Designing a minibinder for 3-hydroxyacyl-ACP dehydratase

The target is 3-hydroxyacyl-ACP dehydratase from Campylobacterota, possibly a single domain of it.

Target sequence: MIDGLYMILKHDLEEIIIKLTNESHPIFQAHFPNNPILPGFALIDIMAKILNDSIINIHHSKFITHCLPNDILVCKIKTEKKKRNMKIFKNEKKVSEIIYESK

Starting binder: NQALKIFRILMRIYLSQYFFIEDGFSENLDITVDSDDEEIDTSHLNPKQKRLFELFEERGEKVIEEKGDMTSDDLYEIQIEVYKEVEKEFQ

Backbone model:
């Protein structure tokens, strides 16, 4: 379902940068008519797919600001064993924090 | 059940965003979901919100019961179906 939802601009060990696609994508059309936003669980799904993680627990998630079509998001990643601590920024302001554990 | 626990976390994230949009769109959210949070309190929800919560929970639990797990695609499909059904019901 997330195919074509984002483009990877940078992928390093500690940093991922993506650009979200325009509002014509089915996920933006479904969330929500006239108010397209990225669902928070889609953000988690995107990061897990890029990192090739199989999530077994989501310890903490925080959503401070909506992620919108065409946004450029910078994800700063700290990894301890199988746990990812991610802070996601838009225009240098934090928009989300996600801590998950994988297999 | 690990799949059920993950599903409930993802459902809480979705519902919080949906309720926020229903109250009038704002760029600012204030959503925090922890893995050890209590069950969702539905007593303050309006009938449309309550119906969305009930359907989403029911269908997600059914998928996990039948398959033993839930994929991201299952989650998106349930979410899209439930949203459309509730919007049509409350037109």
């Amino acid at each position: 379902m997330i195919d074509g939802l984002y483009m990877i601009l940078k992928h390093d060990l500690e940093e991922i940068i993506i650009k979200l696609t325009n509002e014509s994508h089915p996920i933006f059309q479904a969330h929500f008519p006239n108010n397209p936003i990225l669902p928070g669980f889609a953000l988690i799904d995107i990061m897990a797919k890029i990192l090739n993680d199989s999530i077994i627990n989501i310890h903490h998630s925080k959503f401070i600001t909506h992620c919108l079509p065409n946004d450029i998001l910078v994800c700063k990643i700290k990894t301890e064993k199988k746990k990812r601590n991610m802070k996601i920024f838009k225009n240098e302001k934090k928009v989300s924090e996600i801590i998950y554990e994988s297999k | 059940n690990q799949a059920l626990k993950i599903f409930r976390i993802l459902m809480r994230i979705y519902l919080s965003q949906y309720f926020f949009i229903e109250d009038g769109f704002s760029e600012n959210l204030d959503i925090t979901v922890d893995s050890d949070d209590e069950e969702i309190d539905t007593s303050h929800l309006n009938p449309k919100q309550k119906r969305l919560f009930e359907l989403f929970e029911e269908r997600g639990e059914k998928v996990i019961e039948e398959k033993g797990d839930m994929t991201s695609d299952d989650l998106y499909e349930i979410q899209i179906e439930v949203y459309k059904e509730v919007e049509k019901e409350f037109q």

All structures and binding changes here are computed predictions, not measurements.

Problem 1. The starting binder, the first template, receives methionine in place of Ile13, glutamate in place of Asp73 and arginine in place of Tyr76. On the target, Ile13 touches Gly40 and Phe63, Asp73 hydrogen-bonds to Met1's backbone, and Tyr76 lies among Met1, Ile2, Ile27, Phe41 and Ala42 while bonding to Asp45. What happens?

Solution. The variant comes out behind in the prediction. Met13 adds the target's Ile44, but Glu73 loses the hydrogen bond and Arg76 keeps only Met1. Arginine probably suits this largely nonpolar pocket poorly, though no mutation is isolated.

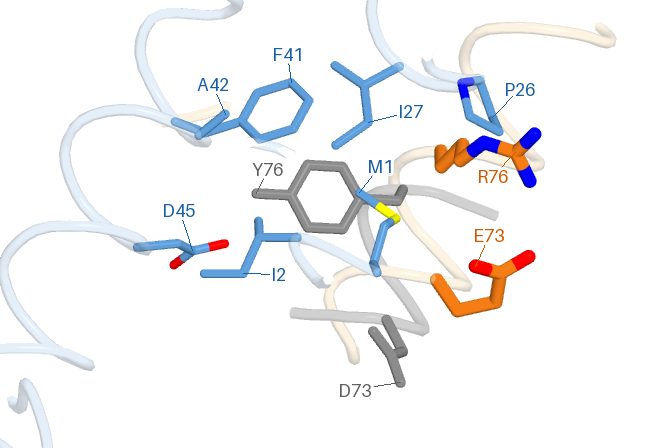
Arginine replaces Tyr76 and glutamate Asp73 near the target's Met1, Phe41 and Asp45, with old side chains gray, new ones orange and target residues blue. Only one of the repeated predictions is pictured each time, with dashes for its possible hydrogen bonds; the text follows the consensus of the predictions, so the two can differ.

Problem 2. Loop residue Ser35 pairs its backbone with the target's His59. What does tyrosine in place of Ser35 do?

Solution. It falls behind in the prediction. The pairing survives and the ring adds the target's Asn57 and Ile58, so the contacts leave the setback unexplained.

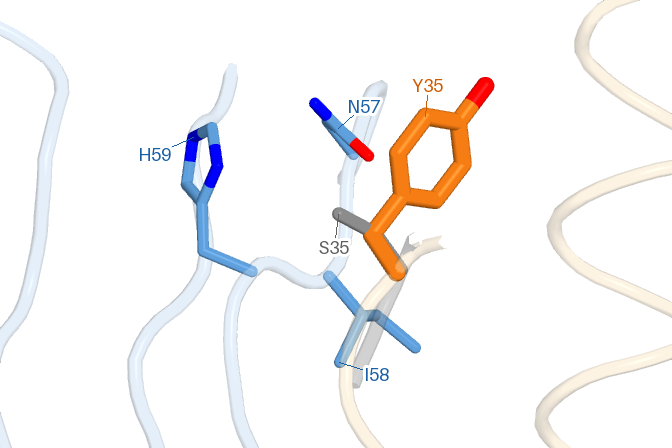
Tyrosine replaces Ser35 beside the target's Asn57, Ile58 and His59.

Problem 3. Tyr14, in the first helix, meets the target's His31, Phe32 and Phe41. How does tryptophan in place of Tyr14 fare?

Solution. Tryptophan comes out ahead in the prediction and joins the template. It touches the same residues, and its larger ring plausibly covers this aromatic patch more fully.

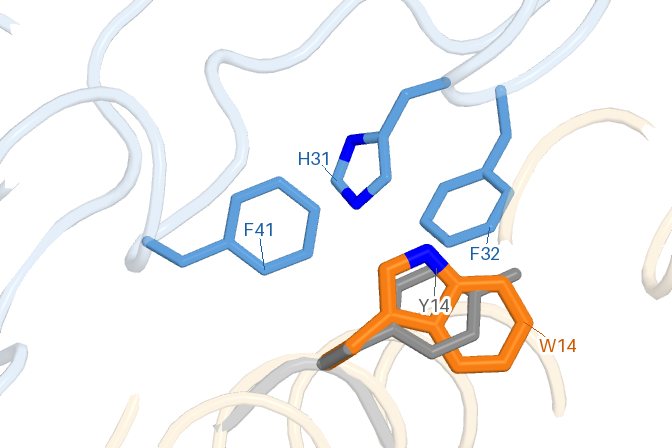
Tryptophan replaces Tyr14 against the target's His31, Phe32 and Phe41.

Problem 4. This trial puts aspartate in place of Tyr18, serine in place of Ile31 and threonine in place of Asp34. These originally touch the target's Phe32, pair with Phe63 and hydrogen-bond to His60, respectively. What follows?

Solution. The prediction puts it far behind. Asp18 bonds to the target's His31, but Ser31 loses contact and Thr34 only grazes His59. Loosening the binder's strand may be the main cost.

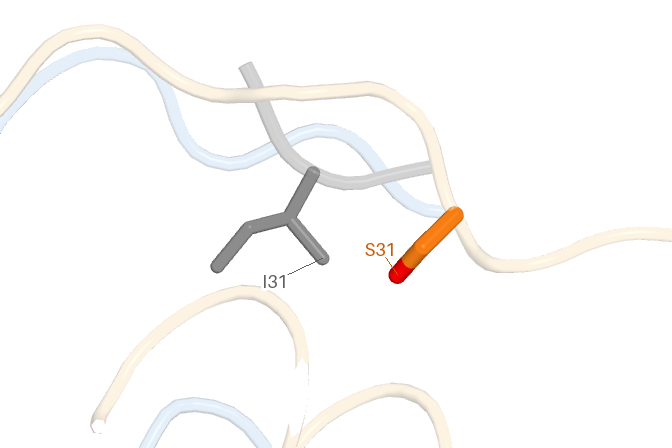
Serine replaces Ile31, with the old binder overlaid on the new pose and no target residue near enough to draw.

Problem 5. Ile13 touches the target's Gly40 and Phe63, and Glu27 makes a backbone hydrogen bond with His66. What about valine in place of Ile13 and proline in place of Glu27?

Solution. The pair comes out behind in the prediction. Val13 keeps both neighbors, while Pro27 loses the bond. Proline has no backbone NH and restricts the loop, making it the likelier cause.

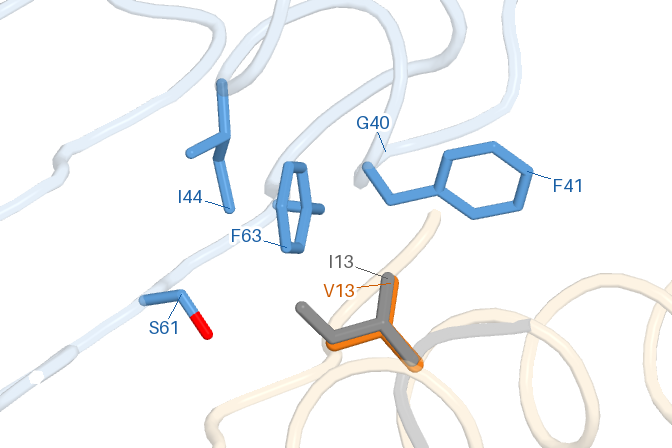
Valine replaces Ile13 near the target's Gly40 and Phe63.

Problem 6. Take tyrosine in place of Phe25, aspartate in place of Glu27 and methionine in place of Tyr83. On the target, Phe25 touches Ile37 and His66, Glu27 bonds to His66, and Tyr83 meets Phe32 and Pro33. What results?

Solution. This variant lands behind in the prediction. Tyr25 disengages, Asp27 loses the bond, and Met83 trades the target's Pro33 for Ala30. A looser loop around His66 may contribute.

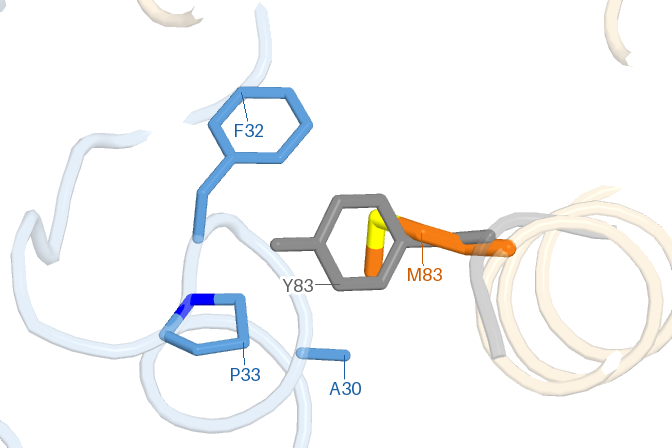
Methionine replaces Tyr83 near the target's Ala30, Phe32 and Pro33.

Problem 7. Ile21, in the first helix, rests against the target's Phe32, Asn35 and Ile37. What does valine in place of Ile21 do?

Solution. It comes out about level in the prediction, and the template stays. Valine loses the target's Ile37 but apparently retains enough nonpolar contact.

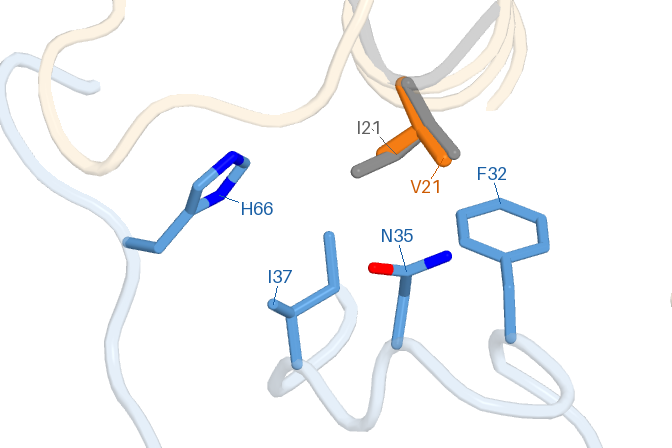
Valine replaces Ile21 near the target's Phe32, Asn35 and Ile37.

Problem 8. Strand residue Ile31 pairs with the target's Phe63, while Glu77 only brushes Met1. How do phenylalanine in place of Ile31 and valine in place of Glu77 fare?

Solution. Together they come out ahead in the prediction, and both enter the template. Their contacts are unchanged. Ring contact with the target's Phe63 could help, but neither mutation can be credited alone.

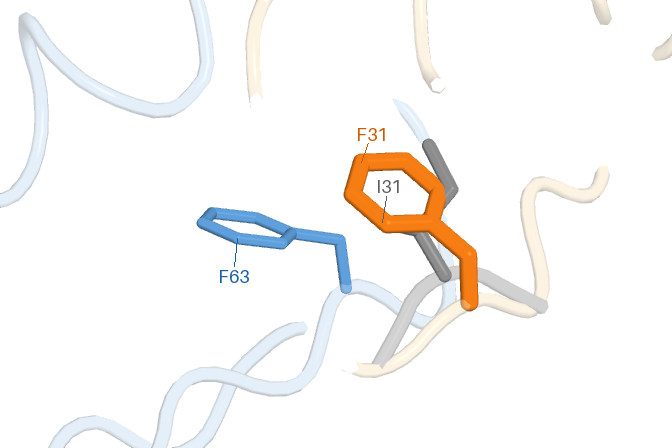
Phenylalanine replaces Ile31 beside the target's Phe63.

Problem 9. Gln17 hydrogen-bonds to the backbone of the target's Leu38 and Gly40, and Phe25 touches His66. What about valine in place of Gln17 and threonine in place of Phe25?

Solution. The variant drops far behind in the prediction. Both new residues scarcely reach the target. Valine's side chain cannot hydrogen-bond, so the loss of glutamine's anchoring probably matters.

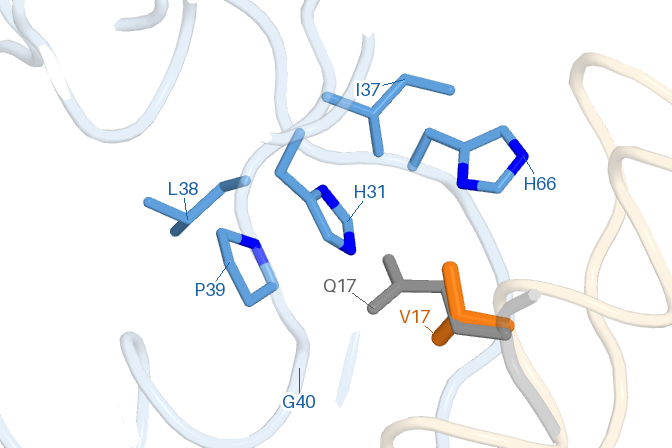
Valine replaces Gln17 near the target's Leu38, Pro39 and Gly40.

Problem 10. Ile13 touches the target's Gly40 and Phe63, and Tyr18 touches Phe32. What follows from valine in place of Ile13 and phenylalanine in place of Tyr18?

Solution. The prediction shows little difference, so the template stands. Both keep their neighbors, and Val13 adds the target's Phe41. Tyr18's hydroxyl seems dispensable, and valine's acceptability here points further toward proline in trial 5.

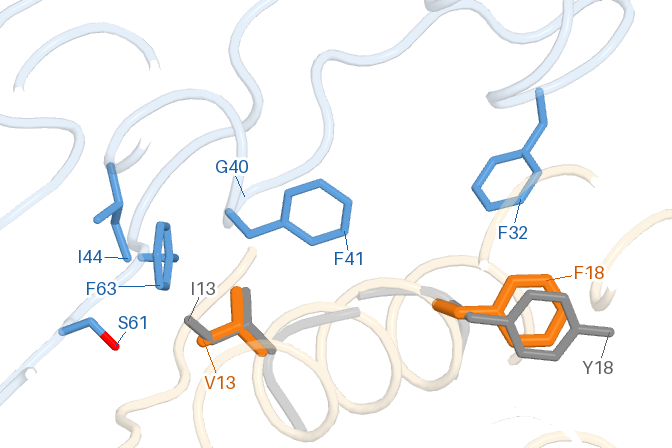
Valine replaces Ile13 and phenylalanine Tyr18 near the target's Phe32, Gly40 and Phe63.

Problem 11. Strand residue Thr32 skims the target's His60, Ser61 and Lys62. What does glutamate in place of Thr32 do?

Solution. It comes out about even in the prediction and is not kept. Glu32 bonds to the target's His60 and touches Lys62, but polar contacts may gain little over contact with water.

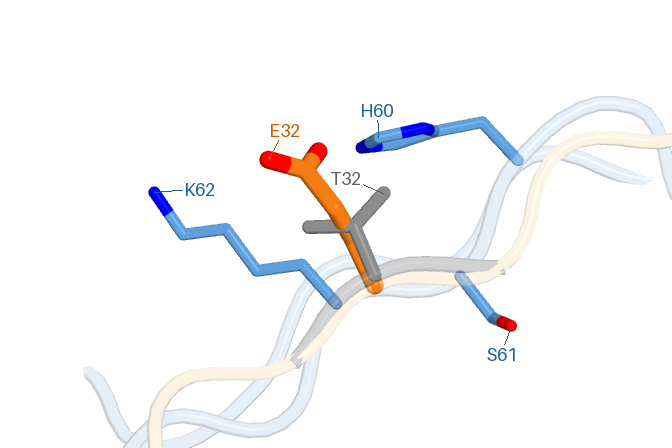
Glutamate replaces Thr32 beside the target's His60, Ser61 and Lys62.

Problem 12. Leu29 lies along the target's Phe63 to His66, pairing with Ile64's backbone, and Asp73 bonds to Met1. What about asparagine in place of Leu29 and alanine in place of Asp73?

Solution. The result is about level in the prediction, leaving the template unchanged. Asn29 touches only the target's His66, forming a hydrogen bond, and Ala73 loses contact. That bond may compensate, or the lost contacts may matter little.

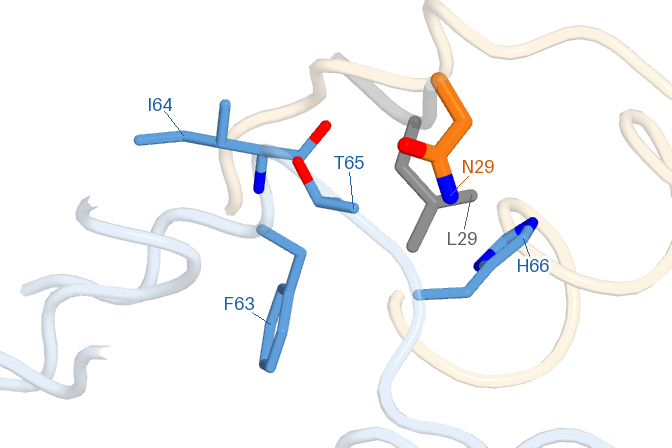
Asparagine replaces Leu29 near the target's Phe63, Ile64, Thr65 and His66.

Problem 13. This trial puts valine in place of Ser26, glutamate in place of Thr32 and glutamine in place of Glu57. Ser26's backbone bonds to the target's His66, Thr32 skims His60 to Lys62, and Glu57 has no lasting contact. What happens?

Solution. The trio comes out ahead in the prediction and is carried forward. Val26 loses its bond, Glu32 touches the target's His60 and Lys62, and Gln57 stays clear. The binder's Gln17 now bonds to His66, which may help. Glu32 alone made no difference, so the gain presumably involves at least one other mutation.

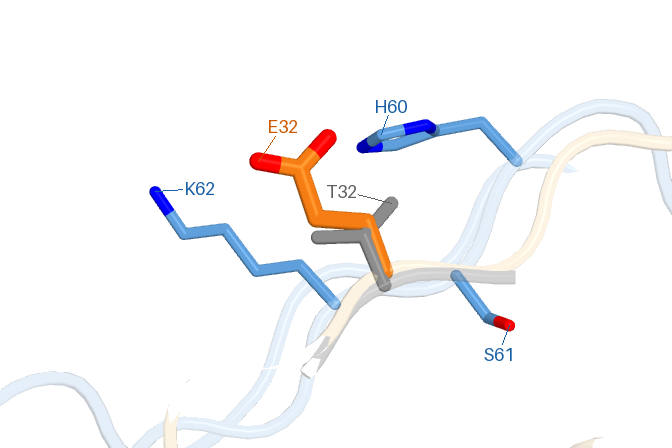
Glutamate replaces Thr32 alongside the target's His60 and Lys62.

Problem 14. Trp14 meets the target's His31, Phe32 and Phe41, and Tyr76 fills its pocket beside Asp45. How do isoleucine in place of Trp14 and valine in place of Tyr76 fare?

Solution. They come out far behind in the prediction. Ile14 keeps only the target's Phe41, and Val76 loses Ile2, Ala42 and Asp45. The smaller side chains probably leave both sites underfilled.

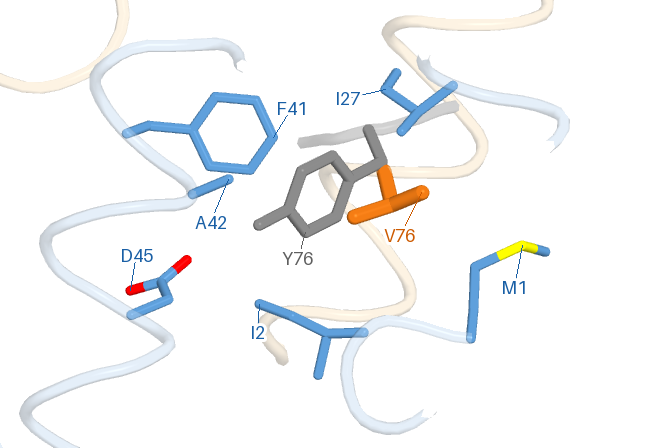
Valine replaces Tyr76 among the target's Met1, Ile27, Phe41 and Asp45.

Problem 15. Ser35 pairs with the target's His59. What does alanine in place of Ser35 do?

Solution. Little changes in the prediction, and the template stays. The backbone pairing persists. Given tyrosine's result, small size seems to matter more than the hydroxyl.

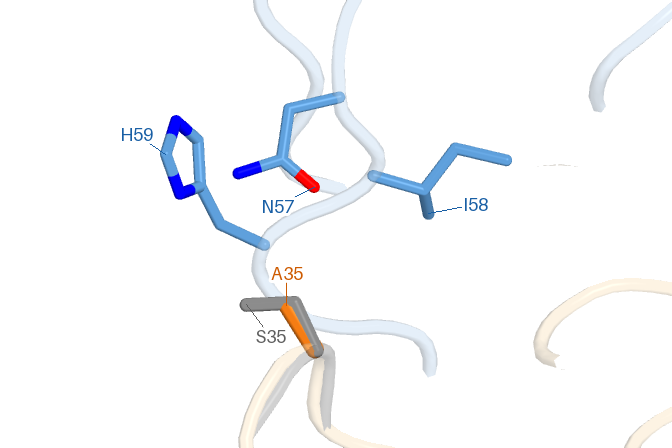
Alanine replaces Ser35 beside the target's His59.

Problem 16. Ile21 now touches the target's Phe32, Ile37 and His66. What about alanine in place of Ile21?

Solution. Alanine comes out behind in the prediction. It keeps only the target's Phe32, and the binder's Gln17 loses His66. This position seems to need roughly valine's bulk or more.

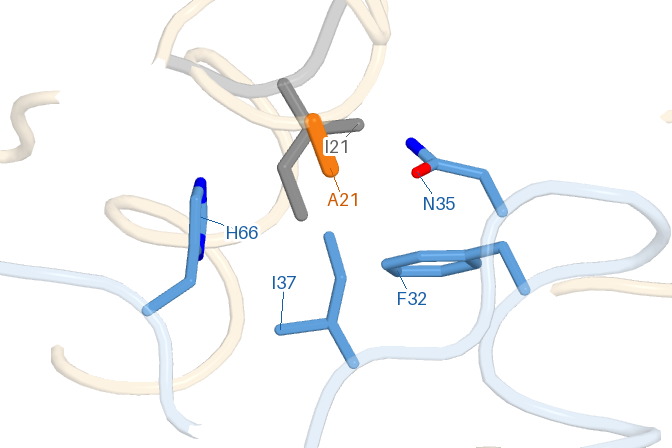
Alanine replaces Ile21 near the target's Phe32, Ile37 and His66.

Problem 17. Take glutamate in place of Lys5, tyrosine in place of Phe25 and proline in place of Tyr76. Lys5 grazes the target's Asn57, Phe25's backbone bonds to His66, and Tyr76 occupies its pocket, bonded to Asp45. What results?

Solution. The prediction leaves this variant far behind. Glu5 disengages, Tyr25 keeps its bond, and Pro76 loses the target's Ile2, Ala42 and Asp45. Proline, which may also distort the helix, is the leading suspect.

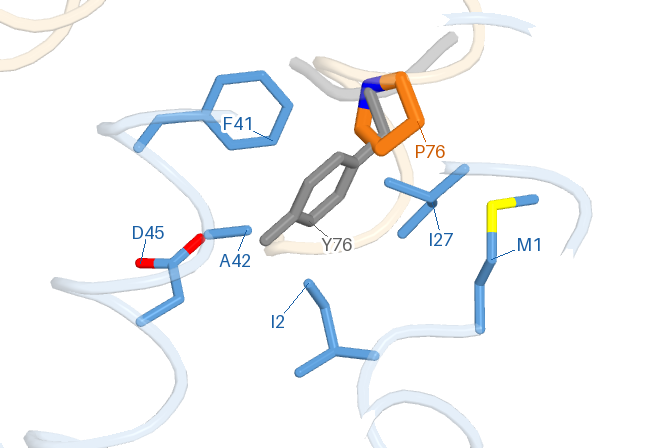
Proline replaces Tyr76 near the target's Ile27, Phe41 and Asp45.

Problem 18. This trial puts threonine in place of Ile13, glutamate in place of Gln17 and glutamine in place of Tyr18. On the target, Ile13 touches Gly40, Phe41 and Phe63, Gln17 bonds to Leu38, Gly40 and His66, and Tyr18 meets Phe32. What follows?

Solution. It comes out far behind in the prediction. Thr13 loses the target's Phe41, Gln18 keeps Phe32, and Glu17 bonds to His31 and Gly40 but loses Leu38 and His66. Glutamate cannot donate to a backbone carbonyl, and the added polarity probably suits this surface poorly.

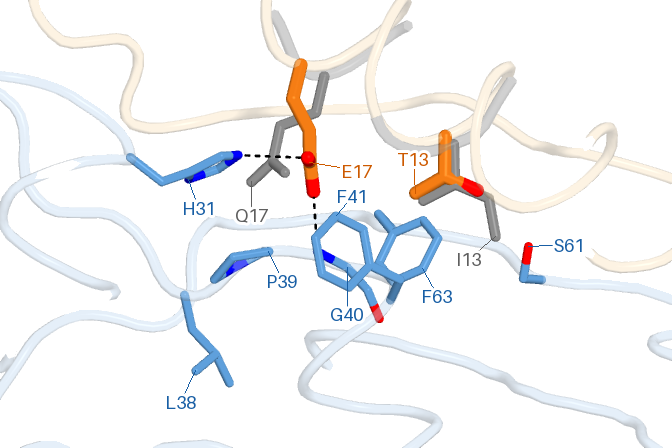
Glutamate replaces Gln17 and threonine Ile13 near the target's His31, Leu38, Gly40 and Phe63.

Problem 19. Ile9 touches the target's Ile58, and Val26 brushes Asn35, Ile37 and His66. What about lysine in place of Ile9 and leucine in place of Val26?

Solution. They come out about even in the prediction and are not kept. Lys9 retains the target's Ile58 and bonds to its backbone and to Asn57, while Leu26 touches Asn35. Both positions appear tolerant.

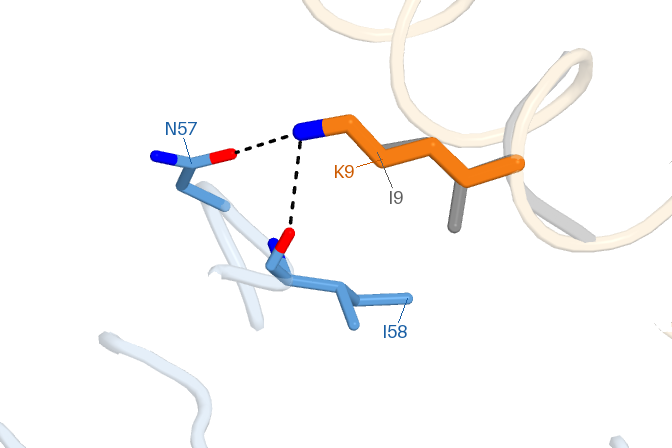
Lysine replaces Ile9 beside the target's Asn57 and Ile58.

The best design is the template from trial 13, far ahead of the start in the prediction, with a confidently modelled interface. It carries Trp14, Val26, Phe31, Glu32, Gln57 and Val77.

Final binder: NQALKIFRILMRIWLSQYFFIEDGFVENLDFEVDSDDEEIDTSHLNPKQKRLFELFQERGEKVIEEKGDMTSDDLYVIQIEVYKEVEKEFQ

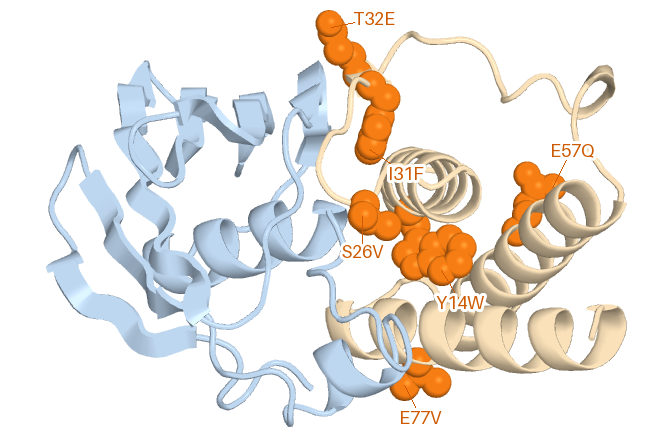
The final complex shows the target in pale blue, the binder in pale orange and the mutated side chains as orange spheres.

The predictions favor a binder that covers the target's His31, Phe32 and Phe41 with tryptophan at 14, backed by nonpolar residues at 13 and 21 and an aromatic ring at 18. They favor glutamine at 17 for the target's Leu38 and Gly40 backbone, and tyrosine at 76 to fill the pocket beside Asp45, although both were only changed alongside other mutations. Binder residues 31 to 35 do best paired with the target's His59 to Phe63 strand, with a large nonpolar residue at 31 and a small one, serine or alanine, at 35. The predictions disfavor shrinking 14 or 76, alanine at 21, tyrosine at 35, charge at 17 or 76, and mutations at 27 that lose its bond to the target's His66.